# Designing a minibinder for a DUF241 domain protein

The target is a DUF241 domain protein from fabids.

Target sequence: MASLASHTRSNSLPSRPHPFTSEFEDHLRRLRSSEASSSAISHQLSGLEDLHDCVDKFLLLPLTQQSLAQHQREGCVDELLDGSLKLLDMCGTAKDALLQTKESTLALQSVLRRRHGGEFRIEGEVKEYLASRKAVKKAICKALGNLKGKEKENSFLINEDEESSIAMLKEVEPVSLKVFESLLSFISGTKTSKLGGWSLVSKIVKSKRIEREEGQRKTNEFEDVDAALCIFAGRKASKFEDIAKVQHQLESLELYIQDLEEGLDGLCRKLIKTRVSLLNILNH

Starting binder sequence: MDKKEAFKEFEKFIIKYSKSKKDAERKLKLLKHADDPEDFFLLLDSFVKVASPKFKEEDVEKIKEAIE

Co-folded model of the target and the binder:
């Protein structure tokens, strides 16, 4: 049974900042500079999991716990708990959106597989898929709207006199929320060039080698299926070739959803661990 | 795992063994995000350490049975 051996082995108090500070800032820097794309979203989730792994290790250190206990009267831990819950709620929203889209994808795939050279009338099933997607997009829109309202409130209360280690912990929330914002927008079907233009890339690299390569434009598997099926909804009959293309797009989307679900499961577990650590600090 | 039963037994545990209503609410909000057995075991390990009053083993066993 693994004990708190790392905690008990750290009897001496270092006179310098912990070695995590540089790694922590590197994770923050990379997440802030990321471009939005299907591969970038998966990369951002992995980077966010790594960031929160650092957060969890940082919260387990005795010096961190002492610092947070000293600032407990100022409500610092309560603010971190509120942020922790926001992140968990966003993760849950993303998981629900993916699950609903996955179920609709599988249902439509099952219908298409049962059609052996017969009629190409799938209007009802396509409309059900699009109705489900519309509900997902509405839920995402609501979640993103709630997020923006809360950002305005929190930024007003920032105290600049805090210790640097606590200030660093507070930077985790806005970076994490931006990743979830990008993810939810991507699931909703927003084109990645819009997200890339919206991300704060301005301070990083003024590499003016902007290649207008339409074939290299980042794809959105959710948008591709939504767009293709909207065309089907406007047609009475579908060609055999068109159905085969949609089947391929649905297969590609299903694989991508599975990849995102795996990343979110890992991230959610880290967020749970982080919140447990914060609760333990508050209850001592 | 019977997730519904795990949730029910865990909620009972949190209400019974938390120091205050506010403490219980914070733990219940976290419990909503537990999905697989690993999550539930992580929470169980954490919450038994801070249980007040001291927990009965039978209450913990009900949760473990629902997780399995």
């Amino acid at each position: 049974m693994a004990s708190l051996a790392s905690h008990t082995r750290s009897n001496s108090l270092p006179s310098r900042p912990h070695p995590f500070t540089s790694e922590f800032e590197d994770h923050l820097r990379r997440l802030r500079s990321s471009e939005a794309s299907s591969s970038a979203i998966s990369h951002q989730l992995s980077g966010l999991e790594d960031l929160h792994d650092c957060v969890d290790k940082f919260l387990l250190l005795p010096l961190t716990q002492q610092s947070l206990a000293q600032h407990q009267r100022e409500g610092c831990v309560d603010e971190l708990l509120d942020g922790s819950l926001k992140l968990l709620d966003m993760c849950g929203t993303a998981k629900d959106a993916l699950l609903q889209t996955k179920e609709s994808t599988l249902a439509l795939q099952s219908v298409l597989r049962r059609r052996h050279g017969g009629e190409f009338r799938i209007e009802g099933e396509v409309k059900e898929y699009l109705a489900s997607r519309k509900a997902v997009k509405k839920a995402i829109c609501k979640a993103l709207g709630n997020l923006k309202g809360k950002e305005k409130e929190n930024s007003f209360l920032i105290n600049e006199d805090e210790e640097s280690s606590i200030a660093m912990l507070k930077e985790v929330e806005p970076v994490s929320l931006k990743v979830f914002e990008s993810l939810l927008s991507f699931i909703s079907g927003t084109k990645t060039s819009k997200l890339g233009g919206w991300s704060l890339v301005s301070k990083i690299v003024k590499s003016k080698r902007i290649e207008r390569e339409e074939g290299q434009r980042k794809t959105n598997e959710f948008e591709d299926v939504d767009a293709a099926l909207c065309i089907f909804a406007g047609r009475k009959a579908s060609k055999f070739e068109d159905i085969a293309k949609v089947q391929h797009q649905l297969e590609s989307l299903e694989l991508y959803i599975q990849d995102l679900e795996e990343g979110l499961d890992g991230l959610c577990r880290k967020l749970i661990k982080t919140r447990v650590s914060l609760l333990n600090i508050l209850n001592h | 795992m019977d997730k519904k039963e795990a949730f029910k037994e865990f909620e009972k545990f949190i209400i019974k063994y938390s120091k205050s209503k506010k403490d219980a609410e914070r733990k219940l909000k976290l419990l909503k995000h537990a999905d697989d057995p690993e999550d539930f075991f992580l929470l169980l390990d954490s919450f038994v350490k801070v249980a007040s009053p001291k927990f009965k083993e039978e209450d913990v066993e009900k949760i473990k049975e629902a997780i399995e």

Every structure and outcome here is a computed prediction, with no binding measured.

## The middle of the interface

The first step combines L30→N, D35→Y and E38→D in the binder: predicted binding deteriorates sharply against the starting design, which remains the current lead. L30, in the binder's second helix, rests against the target's I272 and R275. Asparagine hydrogen-bonds to R275 but leaves I272. The shorter D38 loses its salt bridge to target R269, while the loop residue Y35 finds target C268. Giving up a hydrophobic contact and a charge pair could explain the drop, though their effects can't be separated.

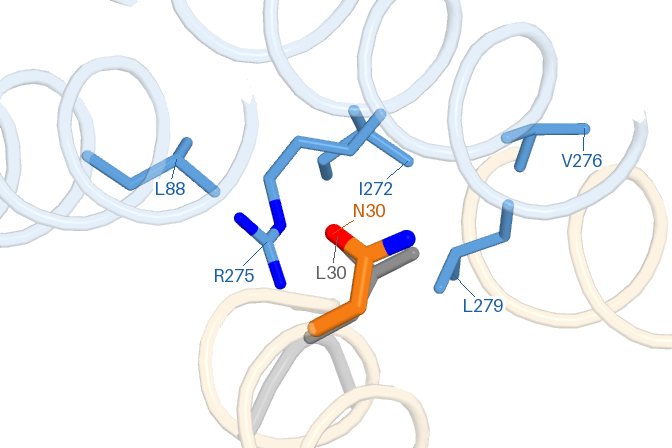
L30→N near target I272 and R275, with the old side chain gray, the new one orange and target residues blue. Only one of the repeated predictions is pictured each time, with dashes for its possible hydrogen bonds; the description keeps to bonds found in a majority of the models.

K19→R, L30→I and L42→Y together are expected to lower affinity greatly. The binder's loop residue K19 hydrogen-bonds to the backbone of target N283, which arginine only grazes. I30 keeps leucine's partners, and Y42, in the third helix, spreads from target K273 onto I272 and V276. Elsewhere, binder R26, H33 and E38 lose some packing, so the larger side chains may be unsettling the fit.

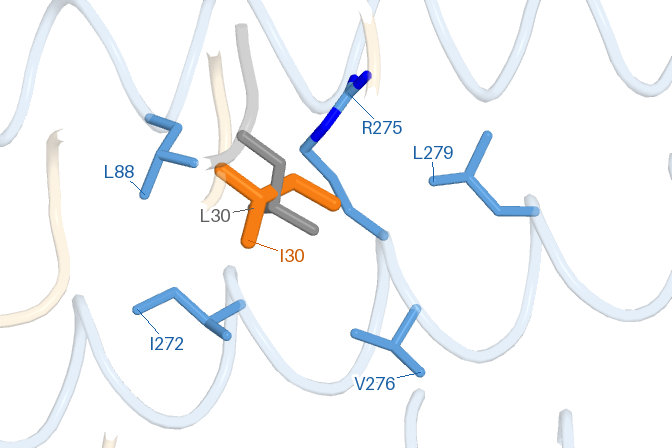
L30→I beside target I272 and R275.

## Where the second and third helices meet the target

With R26→D alone, predicted affinity is far below the current lead's. In the binder's second helix, R26 forms a salt bridge with target D78 and lies along L81, L279 and L282. Aspartate keeps only L279. Arginine likely suits this spot twice over: its long stem covers leucines, and its positive tip complements an acid.

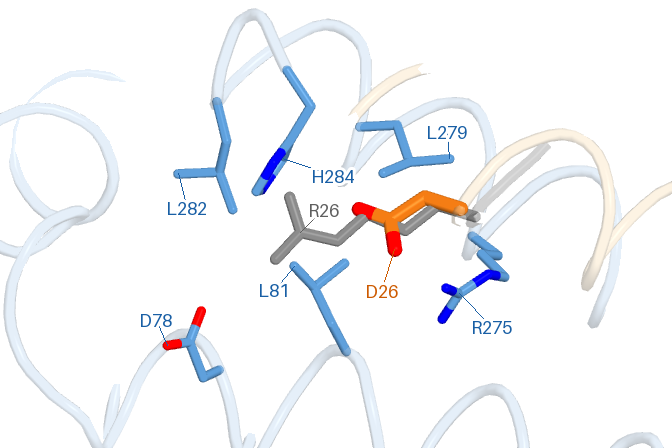
R26→D among target D78, L81, L279 and L282.

Set against the current lead, L43→I ranks higher for predicted binding and is carried forward. Both side chains touch target I272 from the binder's third helix. The new contacts are farther along that helix, where F47 meets target L279 and V50 meets N283. Isoleucine branches closer to the backbone, which may seat the helix a little differently.

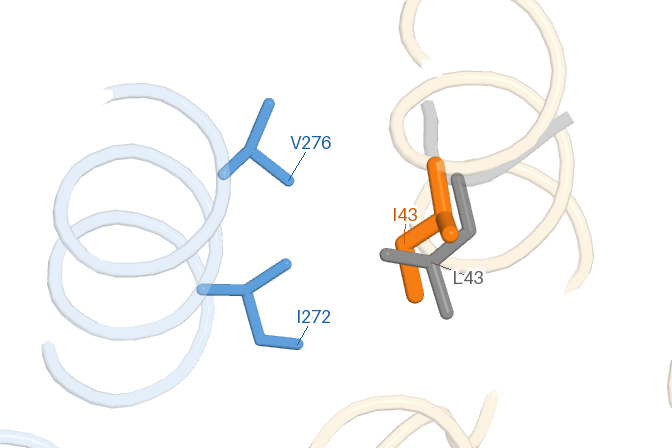
L43→I near target I272 and V276.

## The loop and the third helix

Next comes D35→E: modelled binding holds steady, and the lead is unchanged. In the current lead, this binder loop position forms a salt bridge with target K95. Glutamate preserves it, so the extra length seems to matter little.

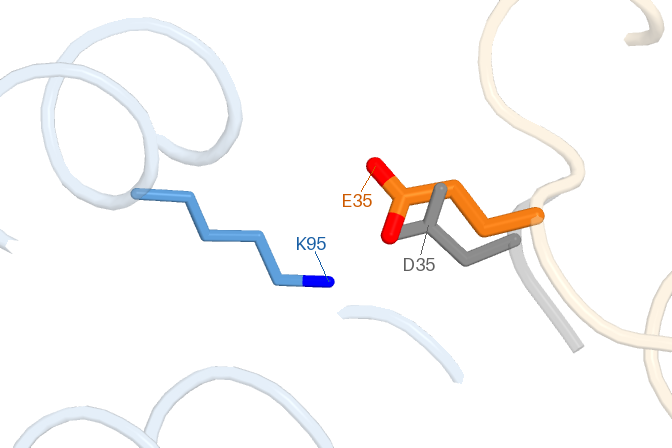
D35→E with target K95.

F47→Y is expected to weaken binding severely. The binder's phenylalanine sits against target L279, whereas tyrosine hardly reaches it. Binder L42 picks up target I272, but a backbone hydrogen bond between binder R26 and target R275 disappears. The added hydroxyl may be awkward to accommodate beside a hydrophobic leucine.

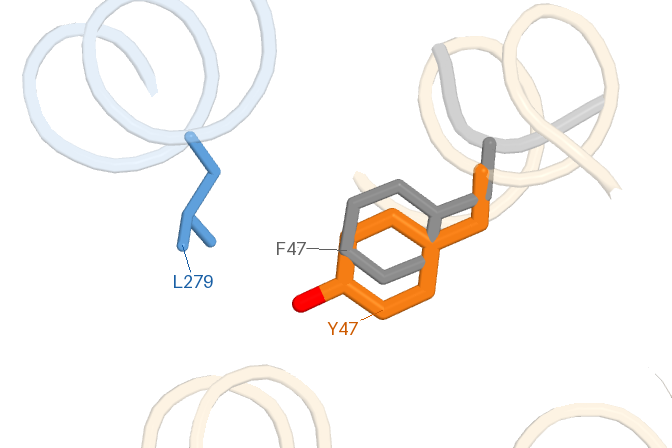
F47→Y next to target L279.

## Along the second helix

After L30→Y, predicted affinity is greatly diminished. The variant can't be placed reliably on the target, so there are no new contacts to interpret. The ring may simply be too large for the space leucine fills by target I272 and R275.

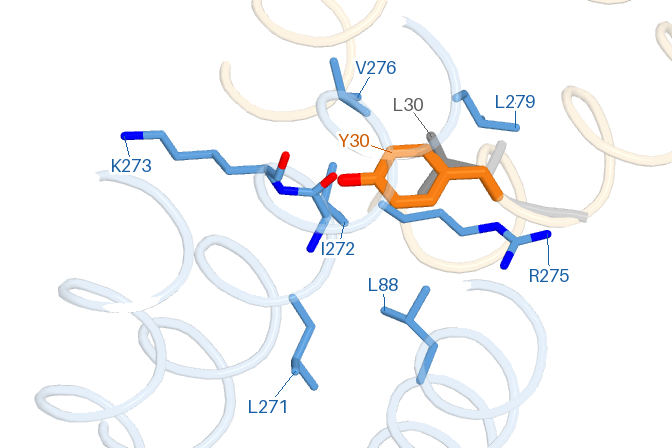
L30→Y laid onto the earlier design's pose, near target I272 and R275.

A variant with L30→V, K32→R and H33→F ranks lower for predicted binding than the current lead. V30 keeps leucine's partners, and binder position 32 has no lasting contact before or after. Binder H33 touches target L88 and D89, hydrogen-bonding to the backbone of L88 and to D89. Phenylalanine adds packing with target L85 and I272 but can't make those bonds, a plausible cost.

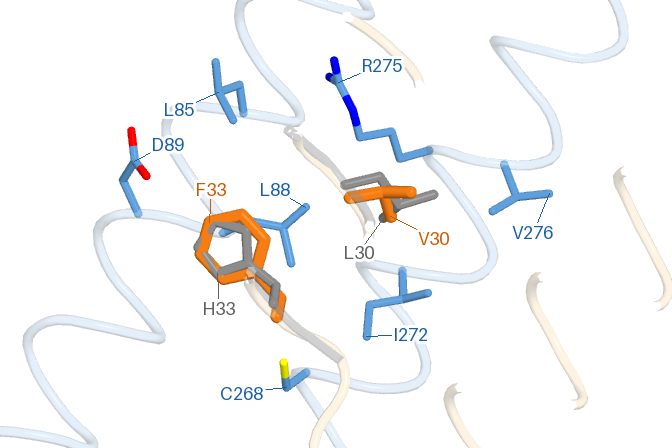
H33→F and L30→V near target L85, L88, D89, I272 and R275.

Now take K29→G, H33→F and D35→E: modelled binding falls steeply. Glycine removes the binder side chain lying against target L85 and tends to destabilize helices. F33 again lacks histidine's hydrogen bonds. E35 trades the salt bridge with target K95 for a spot near the like-charged D96, and binder F47 leaves target L279. Since D35→E was neutral alone, suspicion falls on the other mutations or the combination.

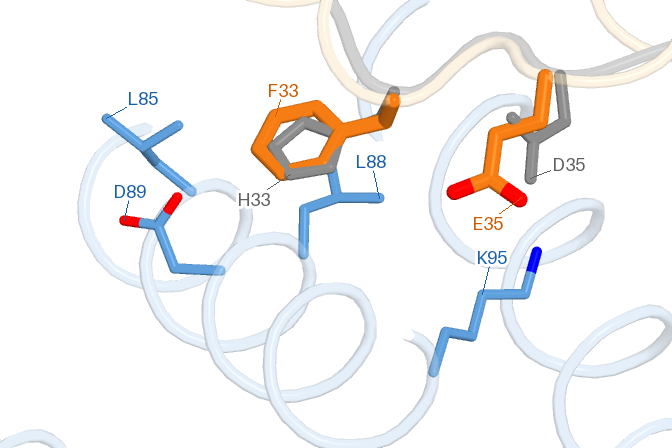
H33→F and D35→E with target L85, L88, D89 and K95.

## Around the target's D78 and C-terminal end

R26→D, K49→R and V50→A are together expected to reduce affinity. Binder D26 keeps the backbone hydrogen bond with target R275 but gives up D78 and the leucines. Position 49 makes no stable contact either way, and A50 leaves target N283, just brushing N280. Binder K22 now pairs with target D78, while binder K27 and F47 gain packing. That may be why the loss is smaller than for R26→D alone, though the lead has also changed since then.

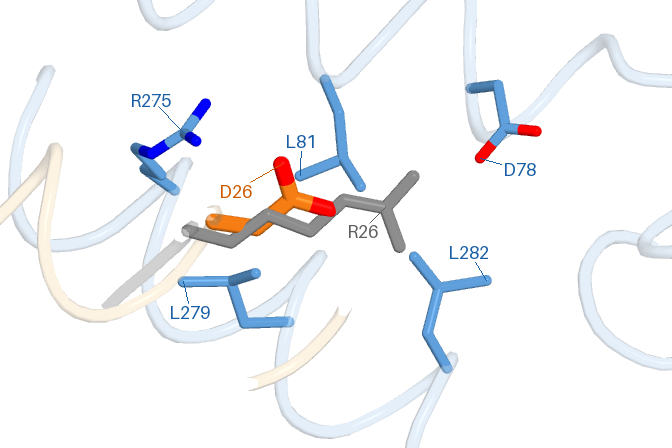
R26→D near target D78, L81, R275, L279 and L282.

With H33→F, V50→A and V60→A, predicted affinity is much reduced, and the binder's placement is too uncertain to read. In the current lead, H33 hydrogen-bonds to the target, V50 touches target N283, and V60, in the fourth helix, has no regular target contact. The contacts can't tell us which mutation matters.

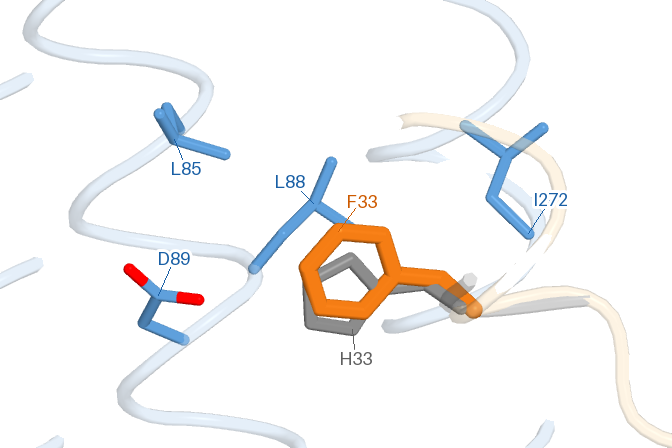
H33→F near target L85, L88 and D89.

Compared with the current lead, the K19→R, D23→G and K29→R variant ranks far lower for predicted binding. Binder K19 hydrogen-bonds to the backbone of target L282 and touches N283, but arginine makes only glancing contact with N283. G23 loses aspartate's hydrogen bond to that same residue and may loosen the second helix. R29 still meets target L85, so the losses at the target's C-terminal end look the likelier cause.

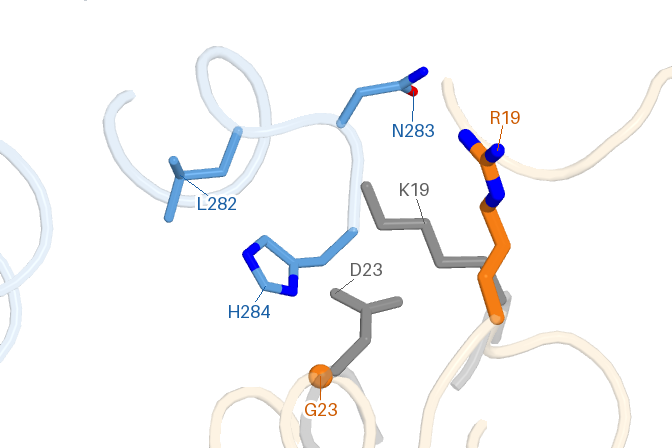
K19→R and D23→G beside target L282, N283 and H284.

The next step brings D23→Q, K27→Y and D35→E: predicted binding improves, and this variant becomes the current lead. Binder K27 only skims target L279 and N283. Tyrosine lays its ring against L279 and hydrogen-bonds to N283, a bond that position 23 gives up. E35 drifts from target K95, and binder E38 and D39 lose their salt bridges to target R269. Y27 is the most plausible source of the gain, since it suits both a greasy and a polar neighbor, but it is never tested alone.

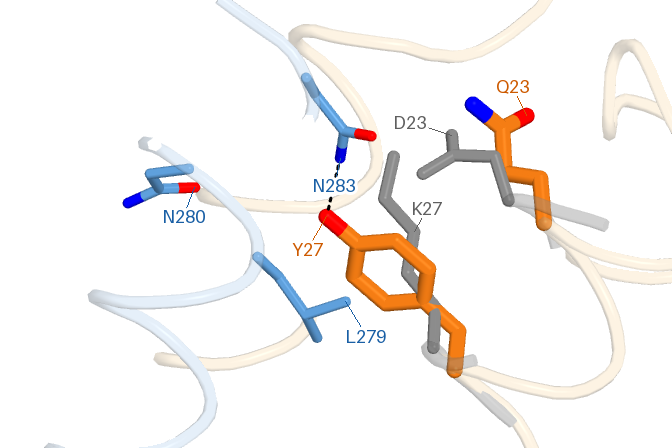
K27→Y and D23→Q with target L279, N280 and N283.

Y27→I, A34→M and V50→Y are expected to cut affinity sharply. No dependable binding geometry emerges, so any explanation is tentative. Isoleucine can't supply tyrosine's hydrogen bond to target N283. Methionine adds bulk where the binder's loop grazes target I272, and Y50 adds more beside N283.

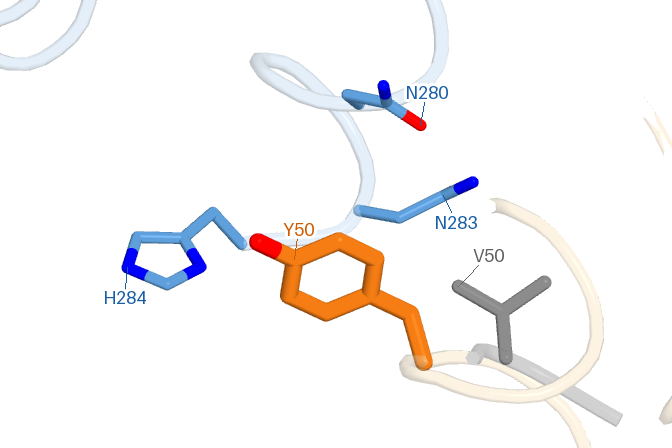
V50→Y laid onto the earlier design's pose, near target N280, N283 and H284.

## Back to the middle of the interface

With L30→V alone, predicted affinity is about the same, and the current lead stays. Valine keeps target I272 and R275. Binder Q23 gains a hydrogen bond to target N283 and E38 recovers its salt bridge to R269, while L42 slips off V276. A smaller aliphatic residue seems tolerable here, which hints that valine was not the problem when combined with K32→R and H33→F.

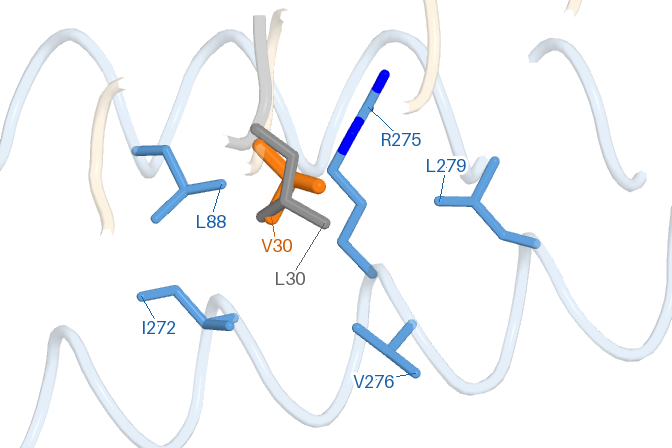
L30→V beside target I272 and R275.

## What this target wants

The best design carries L43→I, D23→Q, K27→Y and D35→E. It is predicted to bind far better than the starting design, with a confidently modelled interface.

Final binder sequence: MDKKEAFKEFEKFIIKYSKSKKQAERYLKLLKHAEDPEDFFLILDSFVKVASPKFKEEDVEKIKEAIE

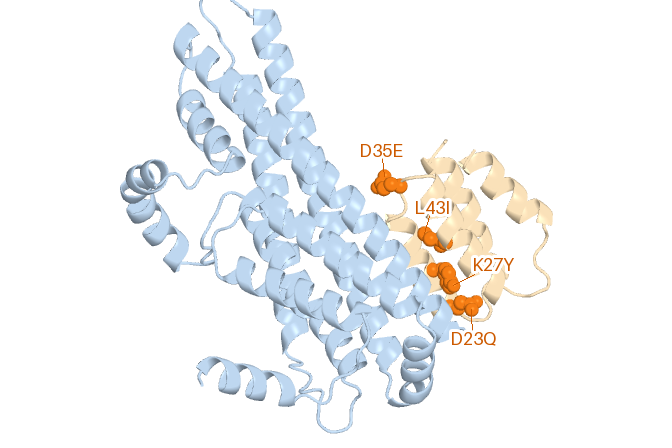
The final complex, with the target pale blue, the binder pale orange and side chains that differ from the start as orange spheres.

The predictions favor a binder whose second helix carries much of the interface. They prefer arginine at 26, reaching target D78, L279 and L282, and leucine or valine at 30, against target I272 and R275. Tyrosine at 27, spanning target L279 and N283, and histidine at 33, hydrogen-bonding to target D89, are supported only by combined mutations.

In the binder's third helix, they favor isoleucine over leucine at 43 and phenylalanine over tyrosine at 47, although neither is among the final design's main contacts. There, binder L42 covers target K273 and V276, S46 hydrogen-bonds to N280, and V50 meets N283. Binder K32 and D36 pair with target D89 and R269, and either acid serves at 35.

The clearest things to avoid are aspartate at 26 and tyrosine at 30 or 47, each predicted to be very costly alone. Arginine at 19, phenylalanine at 33, alanine at 50 and glycine in the second helix also appear only in variants with weaker predicted binding, but always alongside other mutations.